# Side-chain replacements in a nanobody modelled against an RNA recognition motif

The target is an RNA recognition motif-containing protein from Chitinophagaceae.

Target sequence: MTIQVHNLSADMTDRQLRKIFETFGVVVTATVSRNQFNGRSNRHGLVEMLKLADGENAINSLDRSIIDGKIISVSVSNEY

Starting nanobody, numbered sequentially like the target: EVQLVESGGGLVQAGGSLRLSCVASGIILGNGLKAWYRQPPGNERDWVATIFANLTWLADSVKGRFTVSRDNAKNTLYLQMNSLEPEDTATYYCWDKRYEIWGQGTLVTVSS

In silico complex, binder last:
Amino acid sequence: MTIQVHNLSADMTDRQLRKIFETFGVVVTATVSRNQFNGRSNRHGLVEMLKLADGENAINSLDRSIIDGKIISVSVSNEY
Amino acid sequence: EVQLVESGGGLVQAGGSLRLSCVASGIILGNGLKAWYRQPPGNERDWVATIFANLTWLADSVKGRFTVSRDNAKNTLYLQMNSLEPEDTATYYCWDKRYEIWGQGTLVTVSS
Repeated sequence: MTIQVHNLSADMTDRQLRKIFETFGVVVTATVSRNQFNGRSNRHGLVEMLKLADGENAINSLDRSIIDGKIISVSVSNEY
Repeated sequence: EVQLVESGGGLVQAGGSLRLSCVASGIILGNGLKAWYRQPPGNERDWVATIFANLTWLADSVKGRFTVSRDNAKNTLYLQMNSLEPEDTATYYCWDKRYEIWGQGTLVTVSS
């Protein structure tokens, strides 16, 4: 299951994003999207979870949570 | 009965320290997402800190002075406040994401 996360803090790293989702199960990949010219965070992340049920639990638990001062949005990715 | 009860507030001089407690009843705090907020007199409620499992985040205005922690054996969330400033004067609230509940608040007054 691929999960999208919006409104991450500018300081969020791939490692921190991974650690948040590892609370729910095995994380295949966790990546913060960044501007290719200056490396600044786009404040958007993609997380791939191994198990569907763990991904669903992560979305339900984290959507609209406040993390590092930002209310994040967490949902099933429709990136195609 | 699901309830969060804050305590430990009071009057303290600038430069002093306080430790706030948030005791949960009717629920087990566990590793779920919890937060501390504060409401200065006449202002809106501001975010102070978040704890989720082993991860913590603090507002820029309190980094280096405040620490958030949890004692699962006592079902209690803590906010350690050091180097207090008059601008820290507020009613402090704890909040639980899973149940979307607030405590009643504990007043902290920092005088010069």

All structures and binding outcomes described here are computational predictions, and none comes from an assay.

1. The first candidate replaces L with M at position 55, in CDR2, and its predicted affinity for the target increases. Like the leucine, M55 rests against K19 and I20 in a target helix, while the binder's Y37 gains a contact with the target's I66. The longer, more flexible methionine may settle more easily against the helix, although its unchanged partners leave the cause uncertain. This candidate becomes the template, the best design so far and the basis for subsequent replacements.

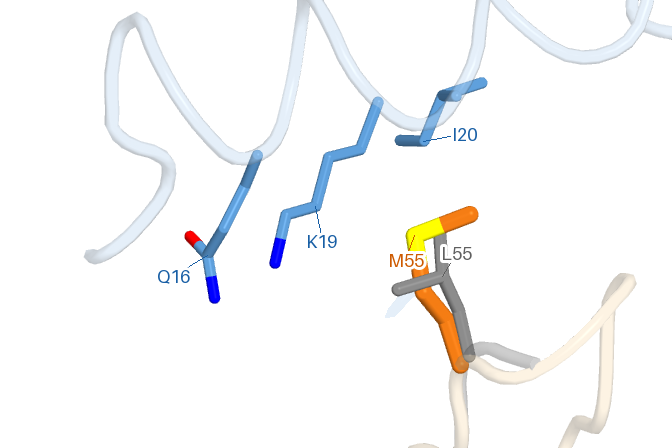
L to M at position 55 beside target Q16, K19 and I20, with the old side chain gray, the new one orange and target residues blue. Each close-up shows one of several predicted models, with close polar atoms joined by dashes; a bond that most other predictions lack is treated as absent in the text.

2. With K to H at position 97, in CDR3, the binder is predicted to underperform the template by a wide margin. K97 forms a hydrogen bond to the backbone of the target's D63 and lies against S65, whereas the histidine candidate cannot be placed reliably on the target. Histidine can also donate a hydrogen bond, so these contacts do not explain the loss. The template keeps K97.

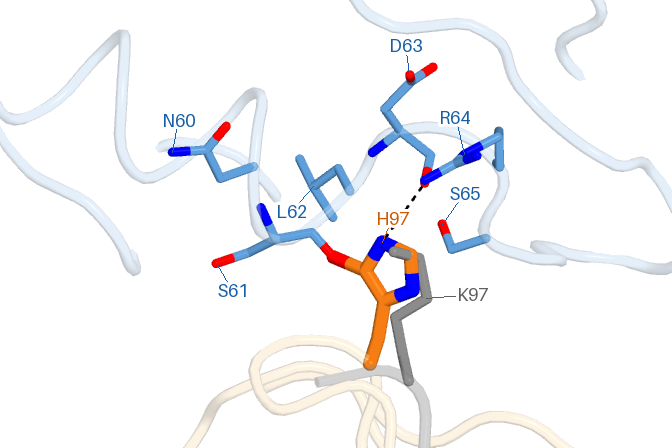
K to H at position 97, shown with target residues N60 through S65.

3. The next replacement is L to T at position 33, in CDR1, and predicted binding worsens sharply. In the template, L33 lies against S65 and I67 on a target strand; with threonine, no dependable complex emerges. A plausible reason is that the new hydroxyl enters a site better suited to hydrocarbon, where it gives up water without finding a partner.

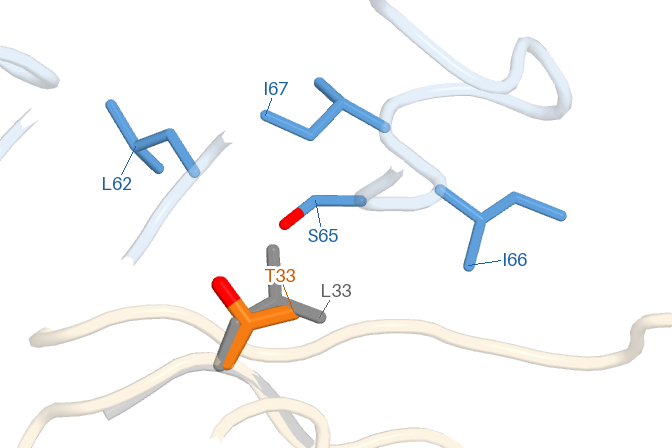
L to T at position 33, laid onto the template's pose near target L62, S65, I66 and I67.

4. For T to D at position 50, in CDR2, computed affinity decreases greatly. T50 is hydrogen-bonded to the backbone of the target's I66, and the aspartate candidate has no well-defined binding mode. Threonine's hydroxyl can both donate and accept, whereas a carboxylate only accepts and is costly to bury. Either difference could matter so close to the strand.

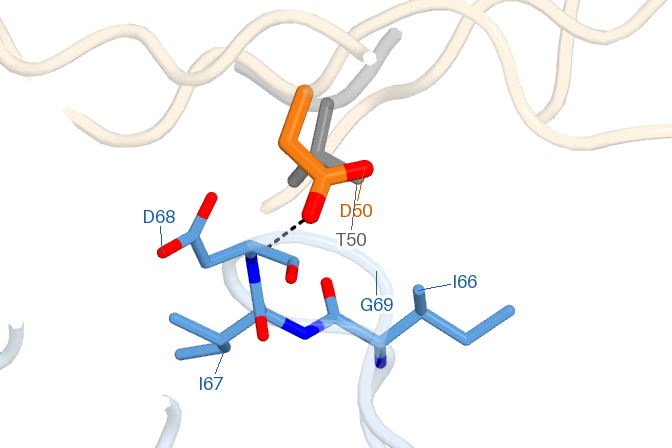
T to D at position 50, shown with target I66, I67, D68 and G69.

5. A candidate carrying A to M at position 35, in CDR1, falls far behind the template in predicted binding. A35 only grazes the target's I66. Methionine might in principle extend that contact, but the position of the binder instead becomes uncertain, suggesting too little room for a long side chain. The template retains alanine.

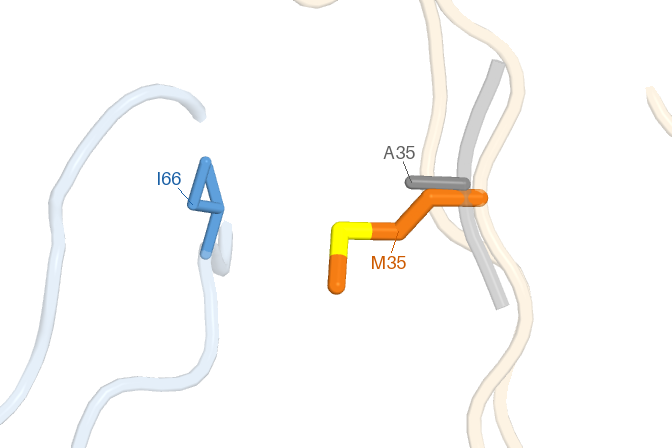
A to M at position 35, shown with target I66.

6. When F is changed to Y at position 52, in CDR2, modelled binding becomes much worse. F52 sits against a largely nonpolar patch formed by the target's helical residues I20, T23, F24 and L62. The tyrosine candidate, which differs by only a hydroxyl, finds no convincing placement. The patch probably offers that group neither space nor a hydrogen-bonding partner.

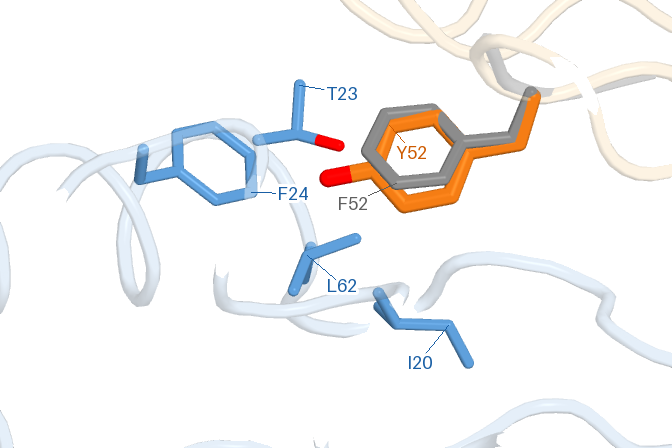
F to Y at position 52, laid onto the template's pose near target I20, T23, F24 and L62.

7. With L to V at position 33, predicted affinity increases. Leucine touches the target's S65 and I67, while the shorter valine keeps only S65, so added contact does not account for the gain. A compact side chain may let the surrounding surfaces fit together better. Valine has nearly the shape of threonine, which supports the inference that polarity is the difficulty in candidate 3. V33 joins M55 in the template.

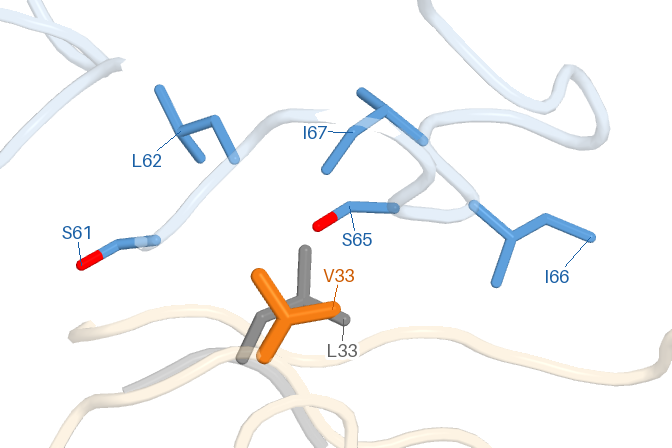
L to V at position 33, shown with target S61, L62, S65, I66 and I67.

8. The candidate with W to M at position 95, in CDR3, is predicted to underperform the template. W95 brushes the target's R64 and I66, and methionine maintains no persistent contact with the target. Although the ring's contacts are light, its broad, rigid surface may help close the edge of the interface or support neighbouring binder residues. Tryptophan stays.

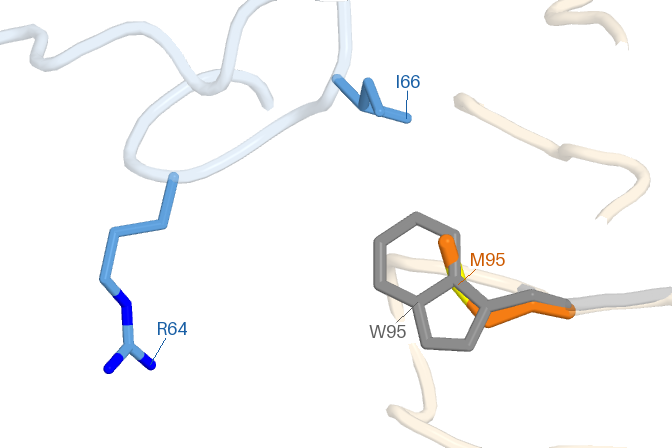
W to M at position 95, shown with target R64 and I66.

9. The replacement considered next is T to L at position 50, for which predicted binding deteriorates greatly. No reliable arrangement of the complex remains to take the place of the one in which T50 bonds to the target's I66 backbone. Leucine is bulkier and has no polar side-chain group. Since charged aspartate is also disfavored, the site appears to need something small, neutral and able to form a hydrogen bond.

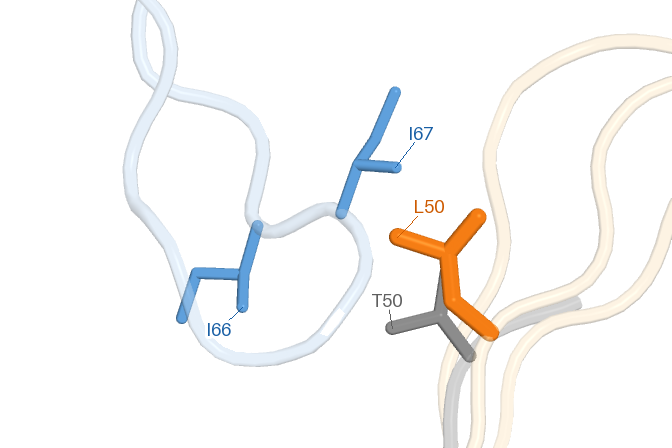
T to L at position 50, shown with target I66 and I67.

10. For V to E at position 33, computed affinity drops steeply. V33 rests on the target's S65, whereas the glutamate candidate does not settle into a clear orientation. Glutamate adds both length and negative charge near a strand bearing isoleucines, and the result is consistent with a preference for compact, nonpolar side chains.

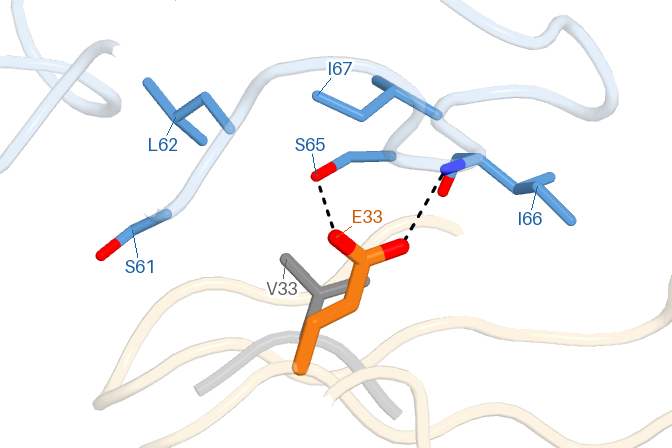
V to E at position 33, shown with target S61, L62, S65, I66 and I67.

11. With F to H at position 52, the binder is expected to perform far below the template. Phenylalanine covers the target's I20, T23, F24 and L62, but no trustworthy complex is obtained with histidine. Both histidine and tyrosine preserve an aromatic ring while adding polar atoms. Aromaticity alone therefore seems insufficient, and the patch probably requires a nonpolar ring.

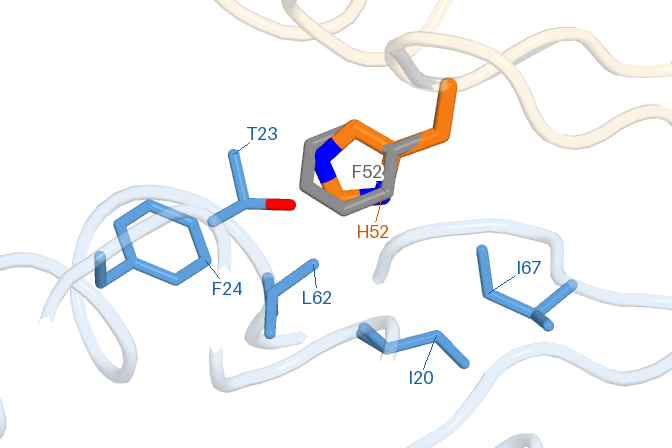
F to H at position 52, laid onto the template's pose near target I20, T23, F24, L62 and I67.

12. Changing T to N at position 50 makes modelled binding much worse. The placement is again uncertain, so nothing shows asparagine reproducing threonine's bond to the target's I66 backbone. Asparagine is neutral and can both donate and accept hydrogen bonds, but its amide reaches farther than threonine's hydroxyl. Taken with aspartate and leucine, this suggests that the exact size and geometry of the polar group matter.

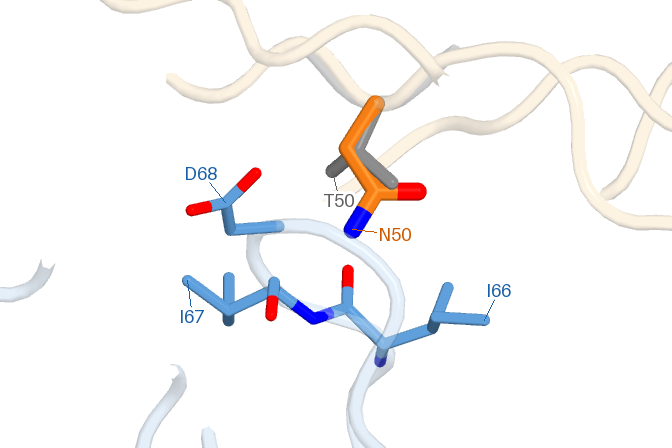
T to N at position 50, laid onto the template's pose near target I66, I67 and D68.

13. The replacement K to H at position 97, now made on the template containing V33, increases predicted affinity. Here K97 bonds to the target's D63 backbone and lies against R64 and S65, which brings its positive charge close to that of R64. H97 preserves these contacts and, being mostly neutral, probably relieves the repulsion. Candidate 2 differs only in having leucine at position 33, so the effect appears to depend on that residue, although the contacts do not establish how. H97 enters the template.

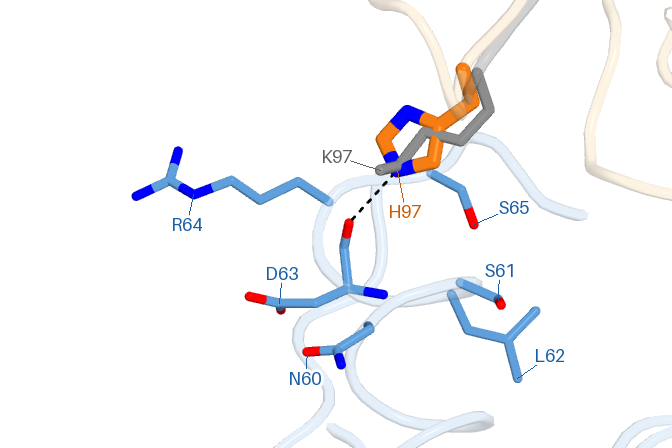
K to H at position 97 in the V33 background, shown with target residues N60 through S65.

14. A candidate with V to R at position 33 is predicted to bind far less well than the template. Valine's contact with the target's S65 gives way to a poorly defined complex. Arginine is long and positively charged, and its resemblance in outcome to glutamate suggests that neither sign of charge suits this site. V33 is retained.

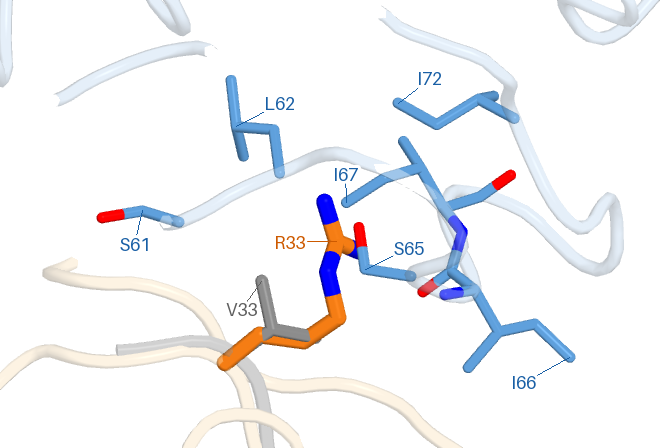
V to R at position 33, laid onto the template's pose near target S61, L62, S65, I66, I67 and I72.

15. In the case of W to K at position 57, in CDR2, predicted binding worsens greatly. W57 spans I20 in the target helix, I67 in the strand and D68 in the adjoining loop. Lysine could in principle pair with D68, yet the candidate has no credible position on the target. A narrow, charged chain is probably a poor substitute for the broad ring covering the isoleucines.

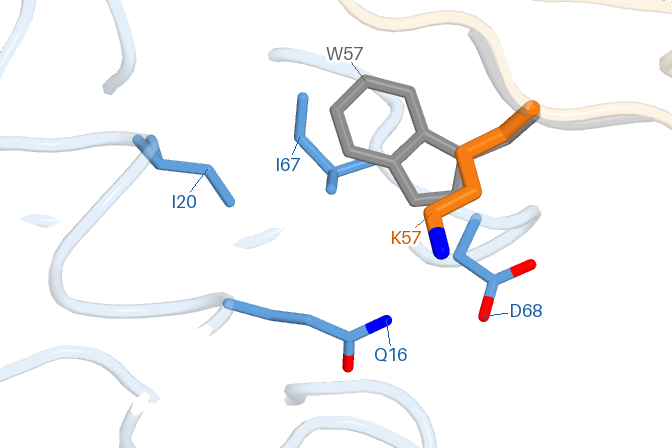
W to K at position 57, laid onto the template's pose near target Q16, I20, I67 and D68.

16. For W to H at position 57, computed affinity again decreases greatly. Tryptophan's contacts with the target's I20, I67 and D68 have no reliable counterpart, because the binding mode is unresolved. Histidine keeps a flat ring but is smaller and more polar. Together with the lysine result, this points to a need for a large hydrophobic surface, and the template keeps W57.

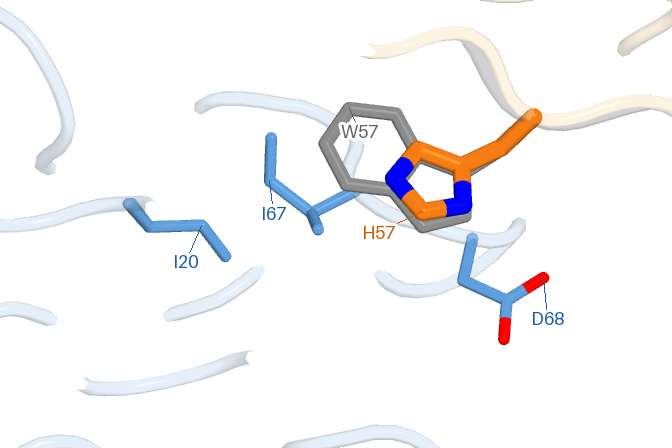
W to H at position 57, laid onto the template's pose near target I20, I67 and D68.

The best design overall is candidate 13, which combines L to M at position 55, L to V at position 33 and K to H at position 97. Its predicted binding is far better than that of the starting nanobody, although the modelled interface carries only moderate confidence.

Final sequence: EVQLVESGGGLVQAGGSLRLSCVASGIILGNGVKAWYRQPPGNERDWVATIFANMTWLADSVKGRFTVSRDNAKNTLYLQMNSLEPEDTATYYCWDHRYEIWGQGTLVTVSS

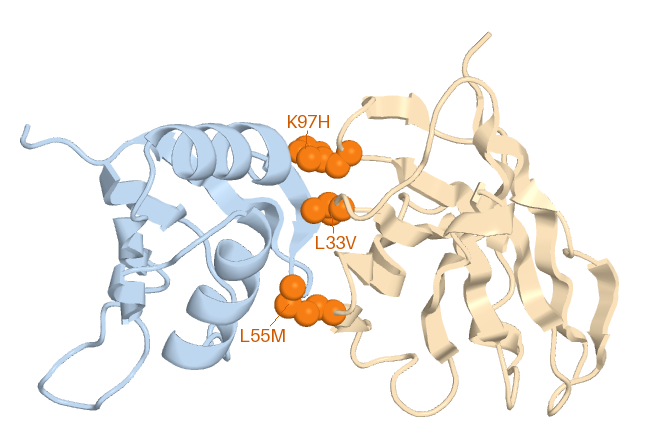
The whole final complex, with the target pale blue, the binder pale orange and the side chains that differ from the start as orange spheres.

Against this target, the predictions favor nonpolar cover for the helical patch and precisely placed hydrogen bonds to the nearby backbone. The binder's F52 and W57 provide large hydrophobic rings over the target's I20, F24, L62 and I67, with flexible M55 beside K19 and I20. Framework residue W47, never varied, covers the target's I66, D68 and G69. The binder's small hydroxyl-bearing T50 bonds to the I66 backbone, and compact, nonpolar V33 rests on S65. In the presence of V33, mostly neutral histidine is preferred at position 97, where it bonds to the target's D63 backbone beside R64.

The predictions disfavor polar or charged side chains at binder positions 33, 52 and 57, every tested substitute for T50, a long side chain at position 35 and loss of the ring at position 95. They also argue against judging a replacement apart from its background, since histidine at position 97 is favored with V33 and strongly disfavored with L33.